Side-chain changes in a nanobody against CsbD

Our target was the general stress protein CsbD from Sphingobacteriaceae: MINFKIQSQDWPVLKLKLQRKYNHLTDEDLKFNEGQEEELLQRLAKRLHRKVDYVLFTLSKEMADLSSNRL

The starting binder was this nanobody, numbered sequentially along its chain: QVQLQESGGGLVQAGGSLRLSCTTSGRTFSILFMSWFRQAPGEEREFVGAISGSGDGTYYADSVKGRFTISRDNAKNTFYLQMNSLKTEDTAVYYCAAMIIDYDSGGYLKVYWGQGTQVTVSS

Predicted starting complex, target first:
């Protein structure tokens, strides 16, 4: 199981980035609250027809881009 | 916990090739992705490519697909960026990064950065 955490303050920006990249994702596809990271990963993997690793990479990359301001 | 050291940068003519190395040390079992970023003067740091900690997946920015290849050597704890068909636009400082899940923070992503290696592509 992947214990990757997404902060609530980061999710609105991540959601917009995902919708821009995958413009067919709905608000329902992108429902998320802290603690639901695994459910989000599995839902997006299914919706995008991709492995969970791809979705995890995509989120990790976007979070790394956001965190670069803190370096 | 994780130390990163890049090497292999230098001056190369357009159309040429160069291989960068990133050697990791410390406890690396929690590494989610090893990745390469680059930054040209006056520009934001941009993603180049990544390989999963398991080695099963590779990912590339569109600007380098077909020209750059990421690989690993588990015996040497080393990740490589093979850069072919280099263009002047590839001129940048290239950074190796380890993307880990930080269990001490409750599982948030933590990124460890190397110091960078200069790649200069001349016309």
């Amino acid at each position: 199981m992947i214990n990757f955490k997404i902060q609530s303050q980061d999710w609105p920006v991540l959601k917009l980035k995902l919708q821009r990249k995958y413009n067919h994702l709905t608000d329902e596809d992108l429902k998320f609250n802290e603690g639901q990271e695994e459910e989000l990963l599995q839902r997006l993997a299914k919706r995008l027809h991709r492995k969970v690793d791809y979705v995890l990479f995509t989120l990790s990359k976007e979070m790394a881009d956001l965190s670069s301001n803190r370096l | 916990q994780v130390q990163l050291q890049e090497s292999g940068g230098g001056l190369v003519q357009a159309g040429g090739s160069l291989r960068l190395s990133c050697t990791t040390s410390g406890r690396t079992f929690s590494i989610l992705f090893m990745s390469w970023f680059r930054q040209a003067p006056g520009e934001e740091r941009e993603f180049v490519g990544a390989i999963s900690g398991s080695g099963d997946g590779t990912y590339y920015a569109d600007s380098v697909k077909g020209r750059f290849t990421i690989s690993r050597d588990n015996a040497k704890n080393t990740f490589y960026l093979q850069m072919n068909s280099l263009k002047t636009e590839d001129t940048a400082v290239y950074y190796c990064a380890a993307m880990i899940i930080d269990y001490d923070s409750g599982g948030y992503l933590k990124v460890y950065w190397g110091q960078g290696t200069q790649v200069t592509v001349s016309s």

Every structure and every effect on binding that follows was predicted by computation, not measured.

The first candidate carried G106R, in the binder's CDR3 loop, where Gly106 only grazed the target's Lys5. Per the model, this change probably did not alter affinity, and the starting design remained the baseline. The arginine also just grazed Lys5. Hydrogen bonds appeared elsewhere, from binder Tyr108 to target Glu34 and from binder Trp113 to target Ser67, but brought no evident benefit.

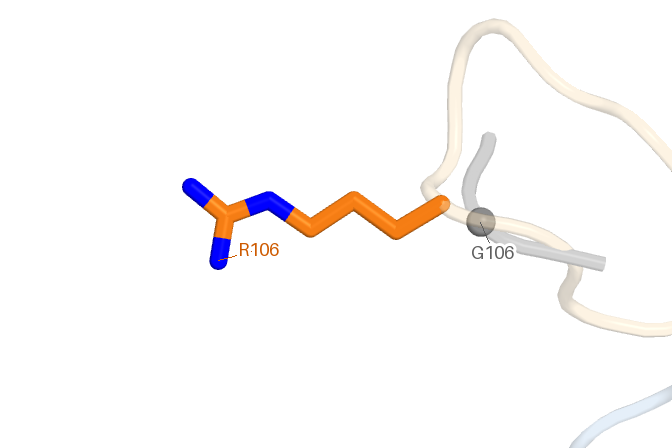
G106R, with the old residue in gray and the new in orange; target residues, blue in these close-ups, are too distant to appear here. Only one of the repeated predictions is pictured each time, with dashes for its possible hydrogen bonds; the description keeps to bonds found in a majority of the models.

Next came Y59V, in CDR2, where the binder's Tyr59 lay against Tyr54 and Phe57 on a target helix. With the baseline as reference, predicted affinity fell sharply. The model could not place this variant with confidence, so there were no new contacts to read. Presumably valine was too short to cover those aromatic rings.

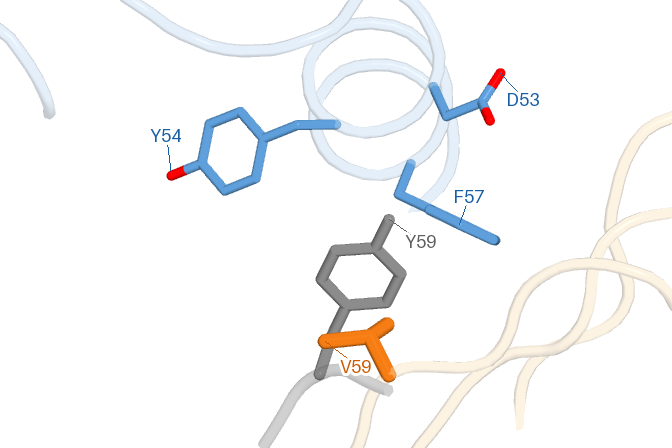
Y59V beside the target's Asp53, Tyr54 and Phe57.

Y59T replaced that same tyrosine with threonine, which also carries a hydroxyl. With this change, binding was expected to be far poorer than the baseline's. No reliable arrangement of the complex emerged, suggesting that a hydroxyl on a short side chain could not stand in for the ring.

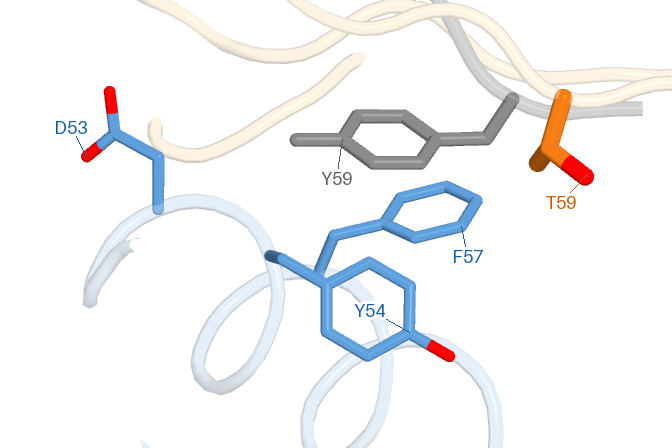
Y59T with target residues Asp53, Tyr54 and Phe57.

Y59N put asparagine where the tyrosine had met the target's Tyr54 and Phe57. By the model's reckoning, this variant was a much weaker binder than the baseline. Its position on the target was uncertain too. An amide is flat, but it is small and polar, and probably a poor partner for aromatic rings. Tyr59 stayed.

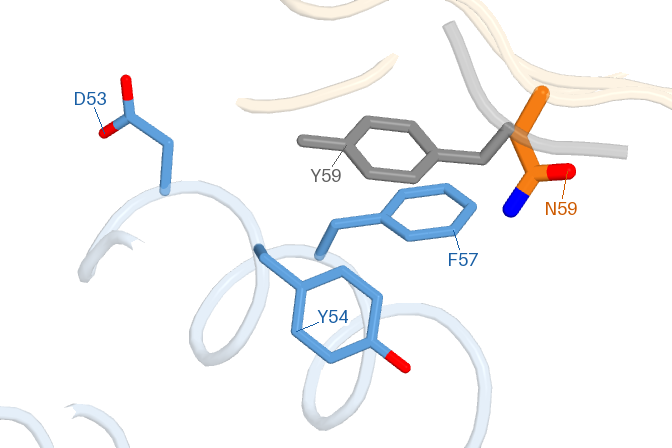
Y59N near Asp53, Tyr54 and Phe57 of the target.

G106E took us back to the binder's glycine on the fringe of target Lys5. Placed in the baseline, it left predicted binding about where it was, and it was not kept. Despite their opposite charges, the glutamate hardly met the lysine, although binder Tyr59 gained a hydrogen bond to target Asp53. Since either charge was tolerated, position 106 seemed peripheral.

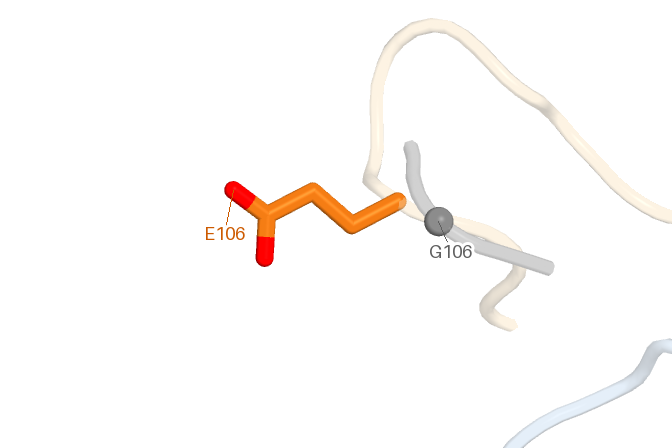
G106E, with no target residue near enough to be drawn.

The next change was V111P, in CDR3, where the binder's Val111 rested on the target's Ala64. Per the model, it probably boosted affinity by a large margin, and this candidate became the baseline. Proline kept the Ala64 contact, and the differences lay elsewhere. Binder Met99 now reached target Met63, and binder Tyr108 both leaned on and hydrogen-bonded to target Glu34, while binder Leu32 lost touch with target Leu56. Proline restricts the backbone, so it may have held CDR3 in a shape that fitted better. The Glu34 hydrogen bond alone was an unlikely explanation, because it had also appeared with G106R.

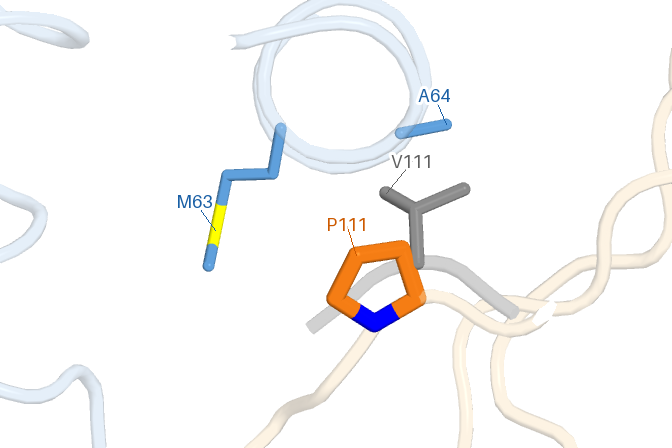
V111P by the target's Met63 and Ala64, with the old binder laid onto the new pose.

With Pro111 in place, I101R changed a CDR3 isoleucine that sat against the target's Phe4. Relative to the baseline, computed affinity dropped steeply. The arginine instead lay along target Asn3 and hydrogen-bonded to its backbone. That polar contact apparently could not repay the loss of hydrophobic packing on the phenylalanine.

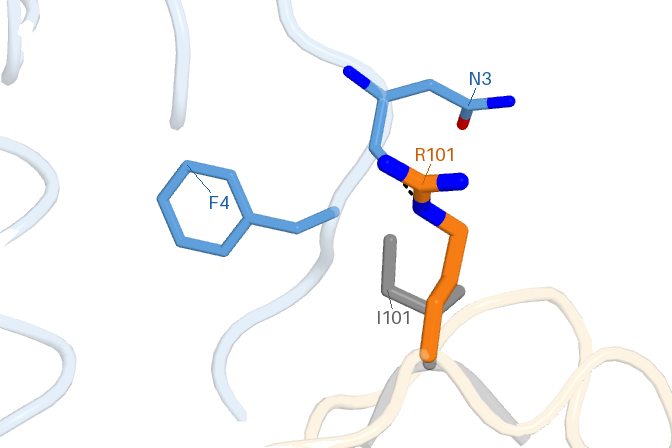
I101R next to the target's Asn3 and Phe4.

K110S shortened a CDR3 lysine that only brushed the target's Gln7. With serine there, binding was predicted to be comparable, and the baseline stood. The serine made no consistent contact with the target, so the lysine's length and charge had probably contributed little.

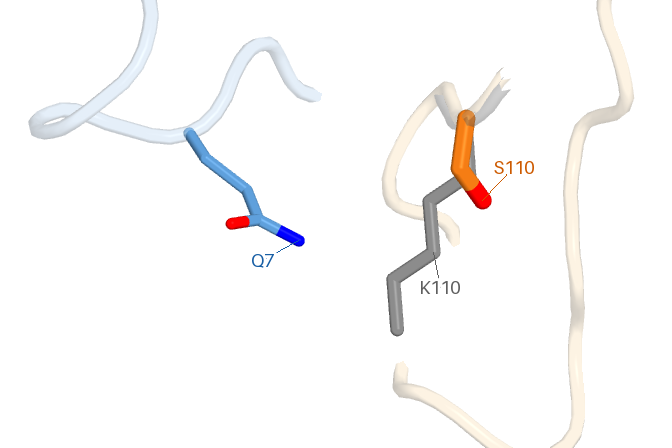
K110S and the target's Gln7.

Y103F removed the hydroxyl from the binder's Tyr103, a CDR3 residue in marginal contact with target Asn3. The model rated this variant about as good a binder as the baseline, and it was not carried forward. Phenylalanine made the same glancing contact, which suggested that the hydroxyl did little at the interface.

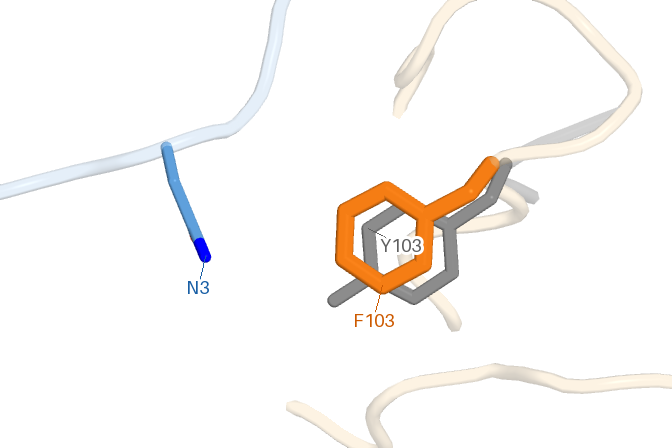
Y103F alongside the target's Asn3.

Y59R offered the target's Tyr54 and Phe57 a long, positively charged side chain in place of the binder's tyrosine. In the baseline, this change shifted predicted binding heavily for the worse. The model found no convincing way to seat the variant. Arginine can stack on aromatic rings, but taken with valine, threonine and asparagine, it pointed to a need for tyrosine's broad ring rather than reach alone.

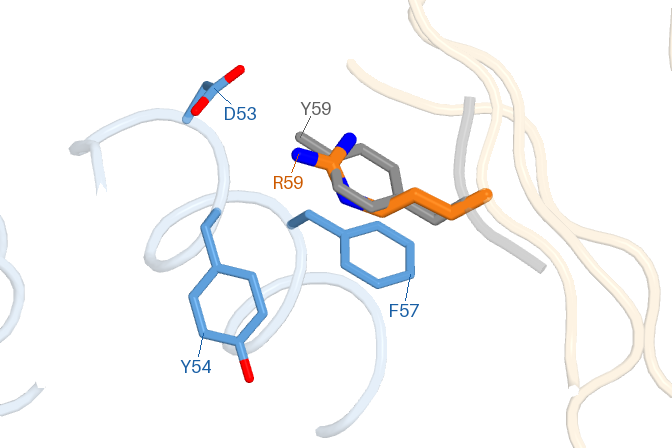
Y59R with the target's Asp53, Tyr54 and Phe57.

Then came Y108T, in CDR3. The binder's Tyr108 spread across the target loop residues Lys5, Ile6, Gln7 and Glu34, with a hydrogen bond to Glu34. According to the model, the change probably lowered affinity. Threonine retained only the Gln7 contact, and although binder Leu32 regained target Leu56, that did not compensate. The smaller side chain seemed unable to span the two target loops.

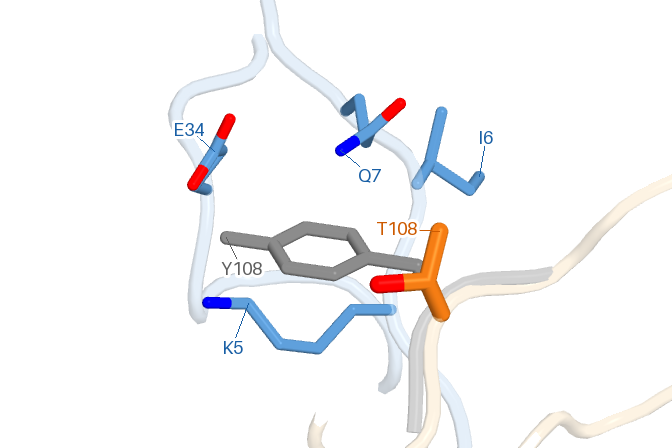
Y108T among the target's Lys5, Ile6, Gln7 and Glu34.

F33L took us to CDR1, where the binder's Phe33 pressed against Leu56, Phe57 and Ser60 of the target helix. Modelled affinity decreased from that of the baseline. Leucine still touched Phe57 and Ser60 but no longer reached Leu56. Being hydrophobic was apparently not enough, and the ring's larger surface probably mattered.

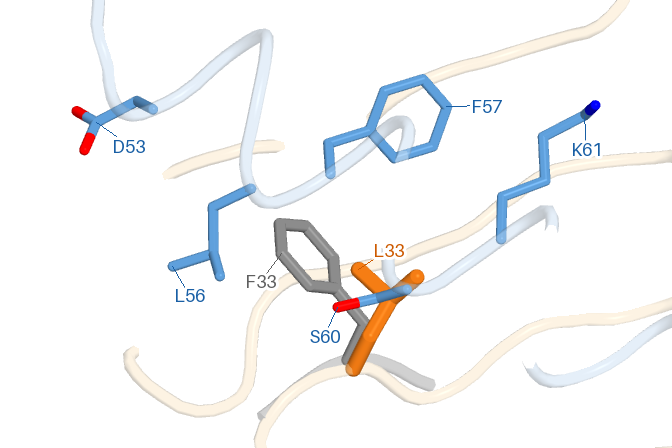
F33L with target residues including Leu56, Phe57 and Ser60.

L109Y changed a CDR3 leucine that nestled against the target's Phe4 and Met63 and shared a backbone hydrogen bond with target Lys5. With tyrosine there, binding was expected to be much poorer. The predicted complex was too uncertain to show the new contacts. One plausible reading is that a larger, more rigid side chain with a polar tip did not fit this hydrophobic space.

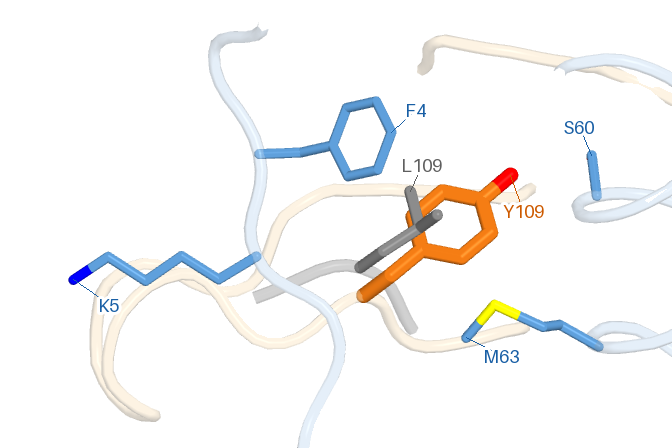
L109Y laid onto the earlier design's pose, with the target's Phe4, Lys5, Ser60 and Met63.

Y108W put tryptophan in place of the binder tyrosine that bridged target Lys5, Ile6, Gln7 and Glu34. By the model's reckoning, the variant was a weaker binder than the baseline. Tryptophan touched all the same residues but lacked the hydrogen bond to Glu34. Threonine had lost that bond too, so this site may prefer a ring that holds a hydroxyl within reach of the carboxylate.

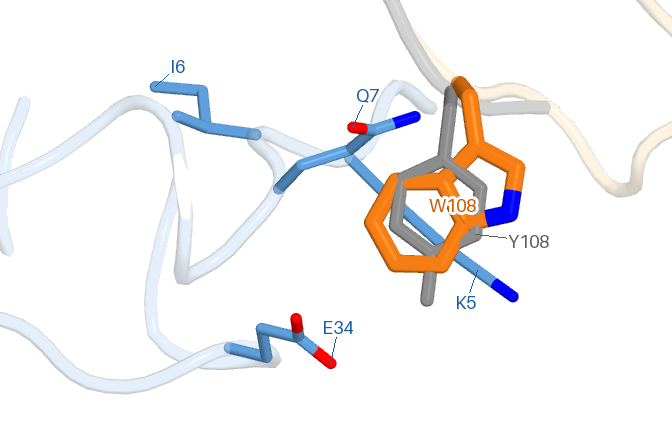
Y108W beside Lys5, Ile6, Gln7 and Glu34 of the target.

M99V came next, near the start of CDR3, where the binder's Met99 contacted Ser60, Met63 and Ala64 on the target helix. The change shifted predicted binding favorably, and Val99 joined Pro111 in the baseline. Valine touched the same target residues, so the contacts did not explain the gain. Perhaps a compact, branched side chain filled the space with less flexibility to lose on binding.

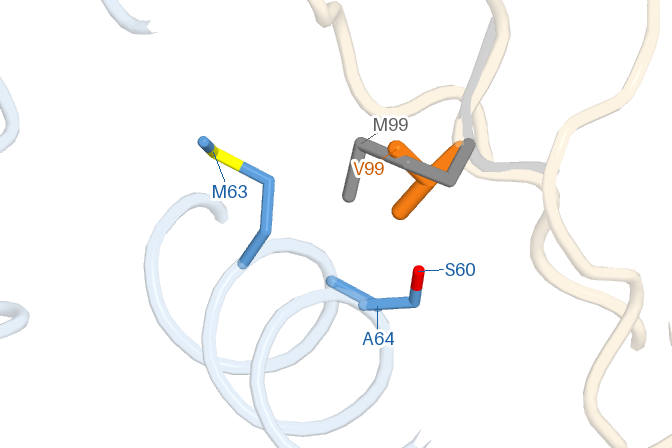
M99V facing the target's Ser60, Met63 and Ala64.

V99L added a carbon to that valine, which lay against target Ser60, Met63 and Ala64. Per the model, this probably reduced affinity from the baseline. Leucine kept Ser60 and Met63 but lost Ala64, and binder Tyr59 came away from target Tyr54. Leucine and methionine are both longer than valine, so a short side chain may have let the binder sit more snugly on the helix.

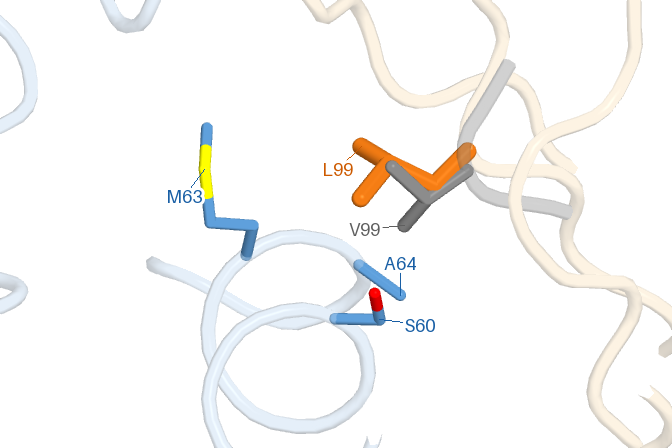
V99L with target residues Ser60, Met63 and Ala64.

The best design overall carried V111P and M99V, and was predicted to bind far better than the start: QVQLQESGGGLVQAGGSLRLSCTTSGRTFSILFMSWFRQAPGEEREFVGAISGSGDGTYYADSVKGRFTISRDNAKNTFYLQMNSLKTEDTAVYYCAAVIIDYDSGGYLKPYWGQGTQVTVSS

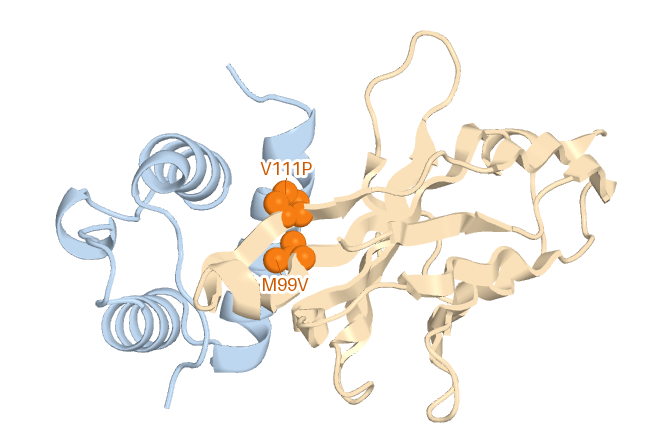
The whole final complex, with the target in pale blue, the binder in pale orange and the side chains that differ from the start as orange spheres.

So what did this target want from a binder? The final interface was modelled with only moderate confidence, but the predictions favored covering both its helix and its neighboring loops. On the helix, they favored aromatic rings at binder Phe33 and Tyr59, around target Phe57, and a compact Val99 against target Ser60, Met63 and Ala64. They also favored the binder's Pro111, possibly for shaping CDR3. The binder's framework residues Phe37, Phe47 and Trp113 added contacts, as did a salt bridge from its Arg45 to target Asp65, though none of these was varied.

On the loops, the predictions favored the aliphatic binder residues Ile101 and Leu109 against target Phe4, and binder Tyr108 with its hydroxyl on target Glu34. Backbone hydrogen bonds from binder Gly107 and Leu109 to target Lys5 accompanied that packing. In the binder, the predictions argued against giving up the rings at 33 and 59, or placing arginine at 101, tyrosine at 109, threonine or tryptophan at 108, or a longer side chain at 99. The changes tried at 103, 106 and 110, on the edge of the interface, made little predicted difference.